# Minibinder designs against segregation and condensation protein B

The target is segregation and condensation protein B from Carnobacteriaceae.

Target sequence: MTDLGEIEALLFVAGEEGMSSQDLARACKSTSPHIQTCLNQLAESYQANRDRGITLVKTGPNYRLVAKNNYKQLIKDYAQSPGYQKLSRSMVETLAIIAYKQPITRMGVEEIRGVSASSVLQKLKARSLIKEMGHLEAPGKPLLYGTTAEFLDYFALEKLEDLPPLDDIPLNKELDLFDFNQNRKEEE

Starting binder: MPMTYEEAKELGEKGVKVLKEEGVEEAQKYYDELFEAYFESGDPKILQVLLQFVFLMIVFRRKQ

Here is the predicted structure of the unmutated complex.
Amino acid sequence: MTDLGEIEALLFVAGEEGMSSQDLARACKSTSPHIQTCLNQLAESYQANRDRGITLVKTGPNYRLVAKNNYKQLIKDYAQSPGYQKLSRSMVETLAIIAYKQPITRMGVEEIRGVSASSVLQKLKARSLIKEMGHLEAPGKPLLYGTTAEFLDYFALEKLEDLPPLDDIPLNKELDLFDFNQNRKEEE
Amino acid sequence: MPMTYEEAKELGEKGVKVLKEEGVEEAQKYYDELFEAYFESGDPKILQVLLQFVFLMIVFRRKQ
Repeated sequence: MTDLGEIEALLFVAGEEGMSSQDLARACKSTSPHIQTCLNQLAESYQANRDRGITLVKTGPNYRLVAKNNYKQLIKDYAQSPGYQKLSRSMVETLAIIAYKQPITRMGVEEIRGVSASSVLQKLKARSLIKEMGHLEAPGKPLLYGTTAEFLDYFALEKLEDLPPLDDIPLNKELDLFDFNQNRKEEE
Repeated sequence: MPMTYEEAKELGEKGVKVLKEEGVEEAQKYYDELFEAYFESGDPKILQVLLQFVFLMIVFRRKQ
């Protein structure tokens, strides 16, 4: 039997991507009508308990856990604090991947970094440095991430193409020089 | 004294050169130094220099 804890745990792990009632039913080995009943019960439990800071929302087909609206100013104040303004090393690494590889999924980021990215993506989104850019057409419909106008402002860039290009380093010239020297040796 | 943008750019360029010629372990010192400079000043321009170097470090780590 599916319990509300199973659904809550799955939604917590799914993060900003959330899950549809069909995805939840599949994961819980249940039916969509039963999952919908459980989702309604879960939503009511968040509303009934003032000590819970999160609630359930639906965006398109997907359900997500989010902070309650009455904590919006608290979260905004935190986001403006001096300590919050500095990015951690893991945030900078993740941001670099997104900047150069966008649009990219959470799993794509994790594959490149080799570690979980769910928490770091939420932190970067809370700073408005990245945004959701839609869903990849693949099982689970995972979110795609990219950088924002605020990213450009933060880095004093006019456009994304102003990032240092990966190919402005003279690797090809070094390779060409090596090949040229090899050919010259044979003539002598 | 906080690192200037020009100093960070020079350090980043040296770090990238060491990365390509000597590998990730030798470049790590420059990577750590640039992050330390960013953490000290909070200057986004140091982060700008870091993004390219950070991405290249990640790519080279995957090759190893």

All structures and binding outcomes here are computed predictions, not measurements.

## Design 1

The starting binder, the first template, receives Gln28Val, Tyr38Phe and Arg62Asn. Gln28 grazes target Arg89, Tyr38 hydrogen-bonds to Tyr154 and the Leu87 backbone, and Arg62 rests on Ile112. (Throughout, residues numbered above 64 are the target's and the rest are the binder's.)

In this variant, predicted binding is weaker than in the template, which stays. Val28 has no lasting contact, Asn62 bonds to the Ile112 backbone, and Phe38 only brushes Tyr154. Losing the tyrosine hydroxyl and both its hydrogen bonds is a plausible cost.

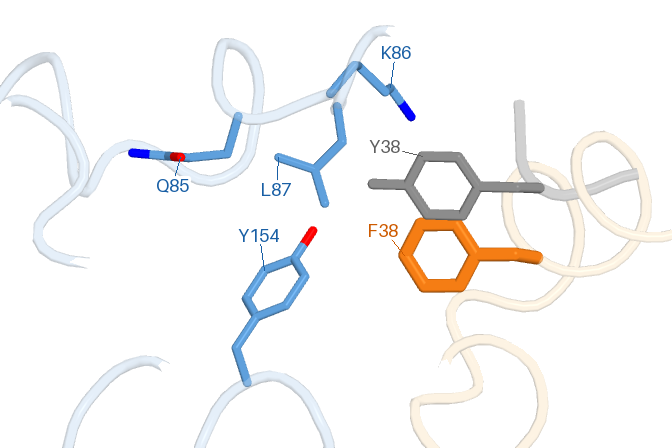
Tyr38Phe near target Leu87 and Tyr154, with the old side chain gray, the new one orange and target residues blue. Dashes in these pictures mark polar contacts in a single prediction; the text goes by what most predictions agree on, which may be fewer bonds.

## Design 2

The swaps are Tyr38Gln, Leu47Met and Gln52Leu. Tyr38 bonds to Leu87 and Tyr154, Leu47 lies against Val92, Tyr154 and Phe155, and Gln52 touches Pro164 and bonds to the Pro165 backbone.

Today's predicted call: greatly reduces binding. The template stays. The pose shifts, Gln38 loses contact and Met47 keeps only Phe155. Leu52 meets Tyr100, Pro164, Leu166 and Ile169, but this packing apparently cannot replace the hydrogen bonds lost at 38 and 52.

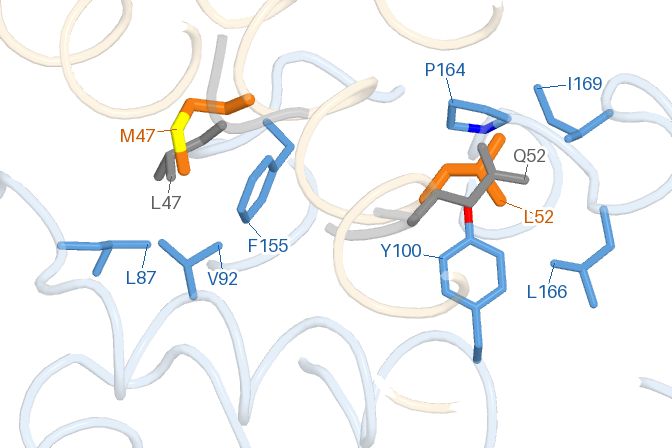
Gln52Leu and Leu47Met with target Tyr100, Phe155, Pro164 and Leu166.

## Design 3

Asp32Leu replaces a salt-bridge partner of Arg89, and Leu47Trp enlarges the side chain facing Val92, Tyr154 and Phe155.

Predicted affinity falls far below that of the template, which stays. Trp47 keeps the two aromatic neighbors, while Leu32 hardly reaches Arg89. Leaving that arginine without its countercharge may hurt, as may the bulk at 47.

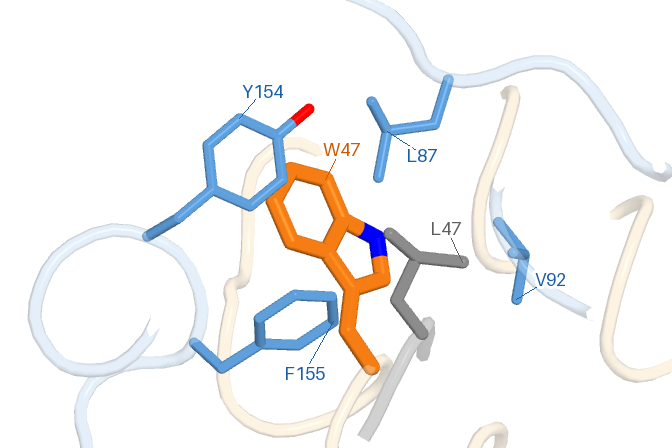
Leu47Trp beside target Val92, Tyr154 and Phe155.

## Design 4

Gln52Arg and Ile58Asn both lie in the binder's third helix. Gln52 contacts Pro164 and Pro165, and Ile58 sits against Glu93, Ile97 and Ile112.

In this variant, modelled binding is stronger, and it becomes the template. Arg52 preserves the glutamine's contacts and adds a salt bridge to Asp168, while Asn58 retains only Ile112. The new charge pair is the likelier benefit, though neither swap is tested alone.

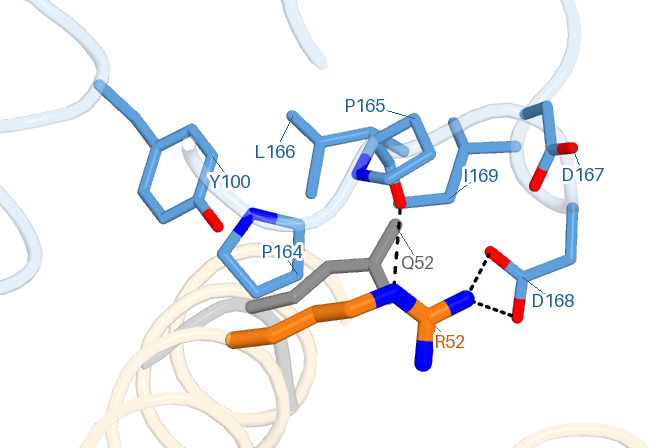
Gln52Arg near target Pro164, Pro165 and Asp168.

## Design 5

The swaps are Leu47Arg and Phe60Tyr. Leu47 now leans on Tyr154 and Phe155, while Phe60 has no regular partner.

Predicted call: greatly reduces binding. The template stays. The complex has no reliable pose, so there are no contacts to explain the drop or assign it to either swap.

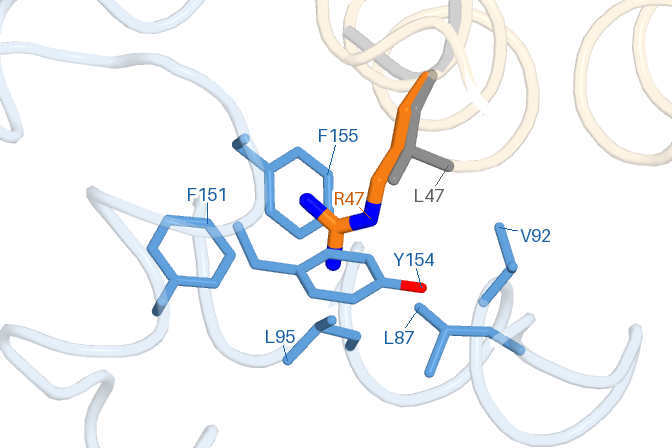
Leu47Arg overlaid on the template's pose, near target Tyr154 and Phe155.

## Design 6

Phe55Tyr, Phe60Tyr and Arg62Ala come together. Phe55 nestles among Ala96, Ile97, Tyr100, Lys101 and Leu166, and Phe60 is free. Arg62 now pairs with Glu111 and touches Ile112 and Phe180.

Predicted affinity rises, and all three swaps enter the template. Tyr55 keeps the same neighbors, Tyr60 stays free and Ala62 retains Ile112. Elsewhere, binder Lys20 pairs with Asp168 and Asn58 bonds to the Glu93 backbone. These adjustments may help, but the swapped residues' own contacts do not explain the gain.

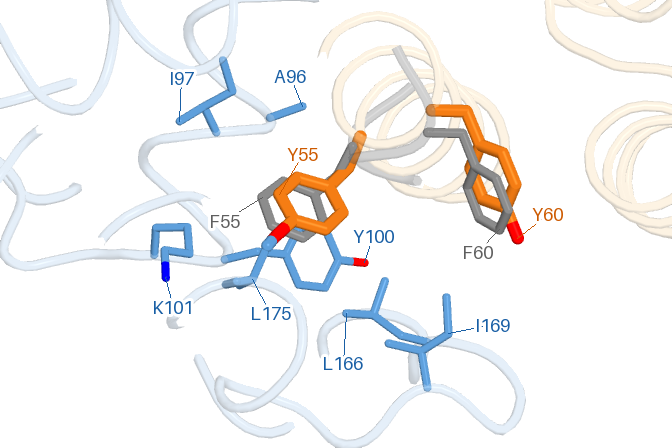
Phe55Tyr and Phe60Tyr with target Ile97, Tyr100, Lys101 and Leu166.

## Design 7

Tyr31Leu replaces a residue that touches and hydrogen-bonds to Glu93. Tyr55Phe restores the original ring beside Tyr100 and Lys101.

In this variant, computed binding is weaker than in the template, which stays. The pose moves and Leu31 loses the target, while Phe55 keeps its neighbors. The hydroxyl at 55 might suit the polar rim of that site, but its effect cannot be separated from the change at 31.

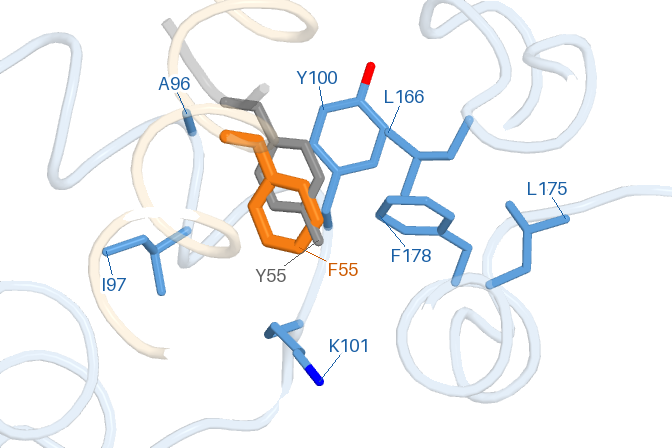
Tyr55Phe among target Ala96, Ile97, Tyr100, Lys101 and Leu166.

## Design 8

The swaps are Leu51Ile and Asn58Val. Leu51 fills a pocket of Ala96, Tyr100, Phe151 and Phe155. Asn58 touches Ile97 and bonds to the Glu93 backbone.

Predicted call: does little to binding. The template stays. Ile51 exchanges Tyr100 for Leu163 and Pro164, and Val58 trades the hydrogen bond for contact with Glu93, Ile97, Ile112 and Arg113. Both sites seem to accept aliphatic groups of similar size.

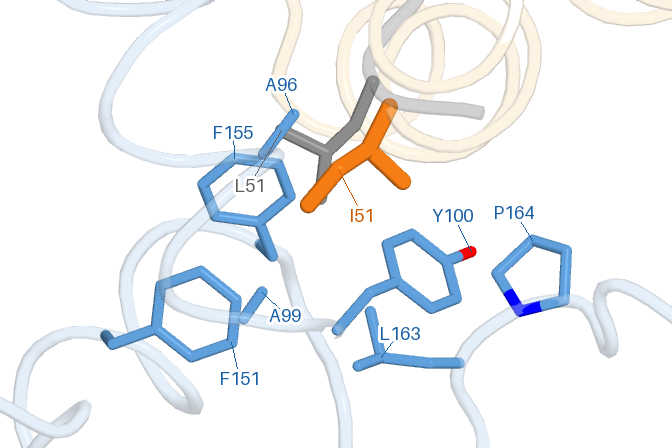
Leu51Ile among target Ala96, Phe151, Phe155 and Leu163.

## Design 9

Phe39Leu alters a residue that touches Lys86 and bonds to it through the backbone. Leu51Phe puts a ring where leucine meets Ala96, Tyr100, Phe151 and Phe155.

Predicted affinity drops far below that of the template, which stays. Leu39 keeps the backbone bond. Phe51 loses Tyr100 and reaches Val92, Leu95 and Ala99, while binder Leu50 loses Val92. The ring probably crowds the pocket and disturbs nearby packing.

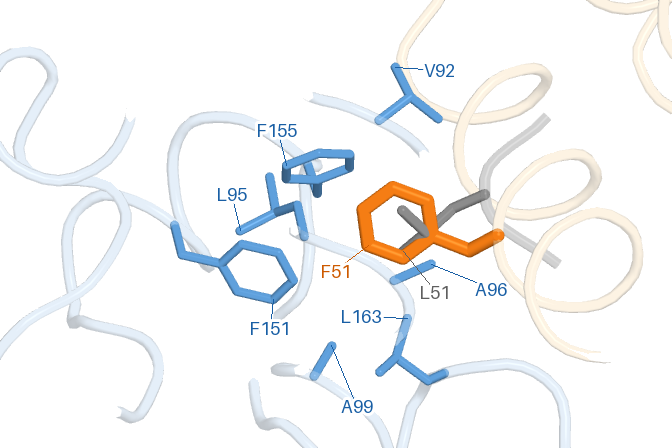
Leu51Phe among target Val92, Leu95, Ala96 and Phe155.

## Design 10

The swaps are Val16Thr and Leu47Arg. Val16, in the first helix, now has no stable contact, and Leu47 rests on Tyr154 and Phe155.

In this variant, predicted binding is stronger, and it becomes the template. Thr16 stays off the target. Arg47 keeps both aromatic contacts and bonds to the Tyr154 backbone, despite the like charge of Lys86 nearby. Its long stem and polar tip may suit this edge of the hydrophobic patch. Both swaps of design 5 are now in the template, so their effect appears to depend on the surrounding sequence.

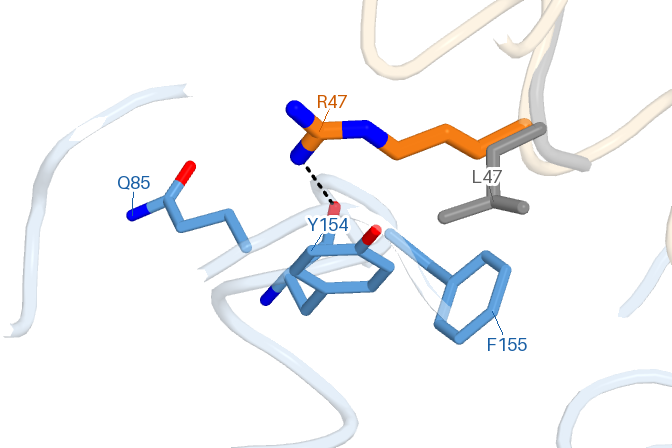
Leu47Arg beside target Gln85, Tyr154 and Phe155.

## Design 11

The swaps are Phe39Ile, Ser41Gly and Tyr60Lys. Phe39 now skims Lys86 and Leu87, loop residue Ser41 makes a backbone bond to Lys86, and Tyr60 is free.

Predicted call: leaves binding about the same. The template stays. Ile39 leans on Lys86, Gly41 loses the bond and Lys60 finds no partner. These side chains seem peripheral.

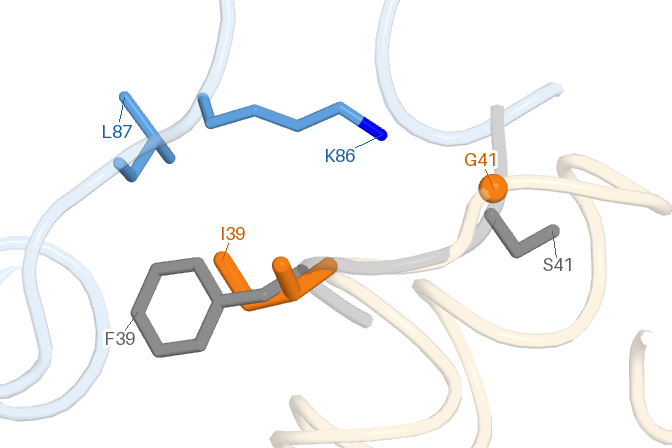
Phe39Ile and Ser41Gly near target Lys86 and Leu87.

## Design 12

Met1Ser and Lys63Met change residues with no lasting contacts. Asn58Ala shortens the side chain that meets Ile97 and the Glu93 backbone.

Predicted affinity roughly matches that of the template, which stays. Ser1 is free, Met63 reaches Leu177 and Ala58 keeps Ile97. As in design 8, the hydrogen bond at 58 looks dispensable.

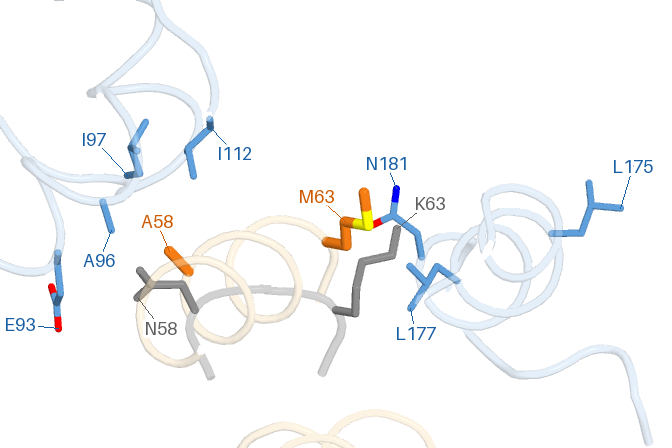
Asn58Ala and Lys63Met with target Glu93, Ile97 and Leu177.

## Design 13

The swaps are Pro44Phe, Leu50Ile and Asn58Lys. Pro44 touches Phe155 and Ala156, Leu50 touches Val92, and Asn58 contacts Glu93 and Ile97.

In this variant, modelled binding is much weaker than in the template, which stays. Phe44 trades Phe155 for Gln80, Ile50 keeps Val92, and Lys58 forms a salt bridge with Glu93 but leaves Ile97. Binder Gln48 also stops packing against Phe155. A large ring replacing proline may unsettle the start of the third helix, though any of the swaps could contribute.

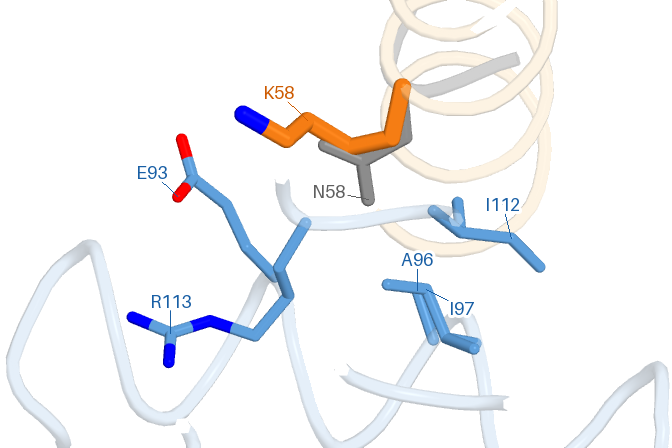
Asn58Lys near target Glu93 and Ile97.

## Design 14

The swaps are Gln28Glu, Phe39Val and Gln48Arg. Gln28 grazes Arg89, and Phe39 skims Lys86 and Leu87. Gln48 bonds to the Phe155 and Ala156 backbones and lies against Phe155, Leu157 and Pro164.

Predicted call: makes little difference to binding. The template stays. Glu28 finds no partner, and Val39 makes a backbone bond to Lys86. Arg48 reproduces the glutamine's contacts, suggesting that either long hydrogen-bond donor serves.

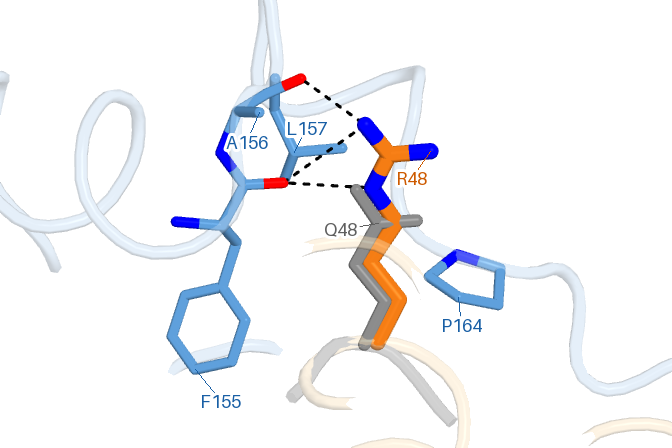
Gln48Arg among target Phe155, Ala156, Leu157 and Pro164.

## Design 15

Ser41Pro alters the loop residue bonded to Lys86. Leu51Trp enlarges the side chain among Ala96, Tyr100, Phe151 and Phe155.

Predicted affinity is far lower than that of the template, which stays. Trp51 adds Leu95 and Leu163, but Pro41 loses contact and binder Tyr38 loses its bonds to Lys86 and Leu87. As in design 9, the pocket may be overfilled, and proline could also distort the loop.

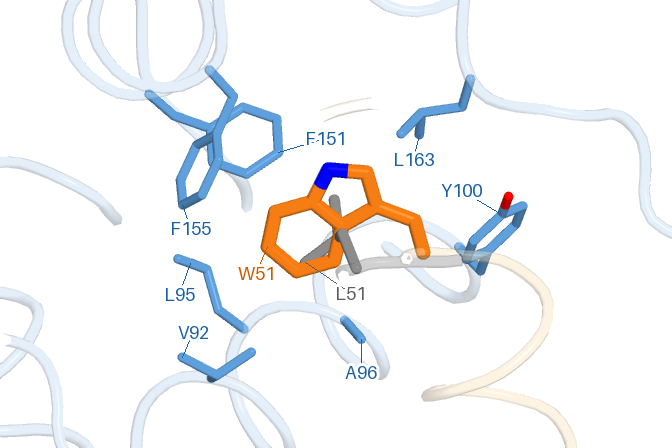
Leu51Trp among target Leu95, Tyr100, Phe151 and Phe155.

## Design 16

The swaps are Gln28Met, Tyr31Asn and Phe39His. Gln28 brushes Arg89, Tyr31 bonds to Glu93, and Phe39 lightly touches Lys86 and Leu87.

In this variant, predicted binding is about as strong as in the template, which stays. Met28 is free, while Asn31 and His39 only graze Arg89 and Lys86, respectively. The bond from Tyr31 therefore seems optional, and its loss alone is unlikely to explain design 7.

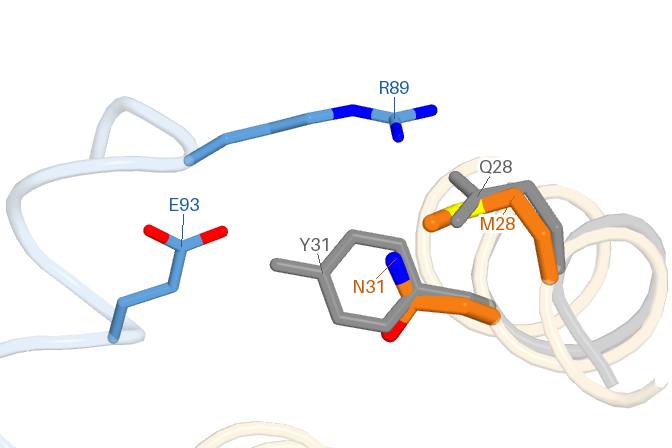
Tyr31Asn and Gln28Met near target Arg89 and Glu93.

## The best design

Design 10 is the best overall, carrying Val16Thr, Leu47Arg, Gln52Arg, Phe55Tyr, Ile58Asn, Phe60Tyr and Arg62Ala. Its interface is confidently modelled, and it is predicted to bind far better than the starting binder.

Final sequence: MPMTYEEAKELGEKGTKVLKEEGVEEAQKYYDELFEAYFESGDPKIRQVLLRFVYLMNVYRAKQ

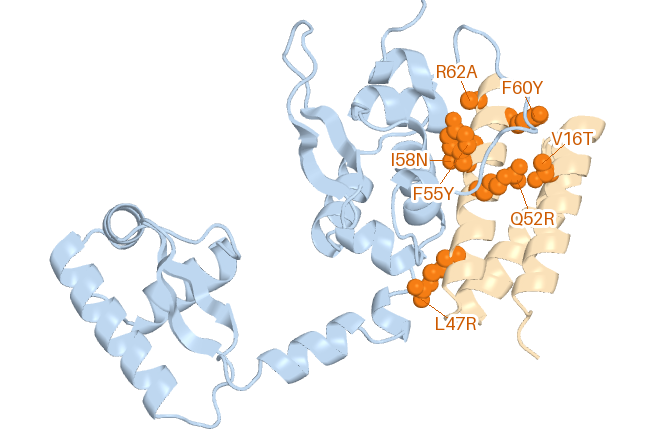
The final complex, with the target pale blue, the binder pale orange and side chains that differ from the start as orange spheres.

## What this target wants

The predictions favor a third helix with a closely fitted hydrophobic core: leucine or isoleucine at 51 against Ala96, Phe151 and Phe155, Val54 against Val92 and Ala96, and tyrosine at 55 beside Tyr100. Around it, they favor long hydrogen-bond donors that reach the target's backbone: arginine at 47 (in the right sequence context), glutamine or arginine at 48, and arginine at 52, which also pairs with Asp168. In the second helix, they favor keeping Asp32 opposite Arg89 and Tyr38 bonded to Leu87 and Tyr154.

Binder positions 28, 39 and 60 appear permissive, and 58 accepts asparagine, valine or alanine. The predictions argue against aromatic rings at 51 and, less directly, against bulky rings at 44 or 47, proline at 41, leucine at 52 and lysine at 58. Since every design combines swaps, these preferences remain inferences.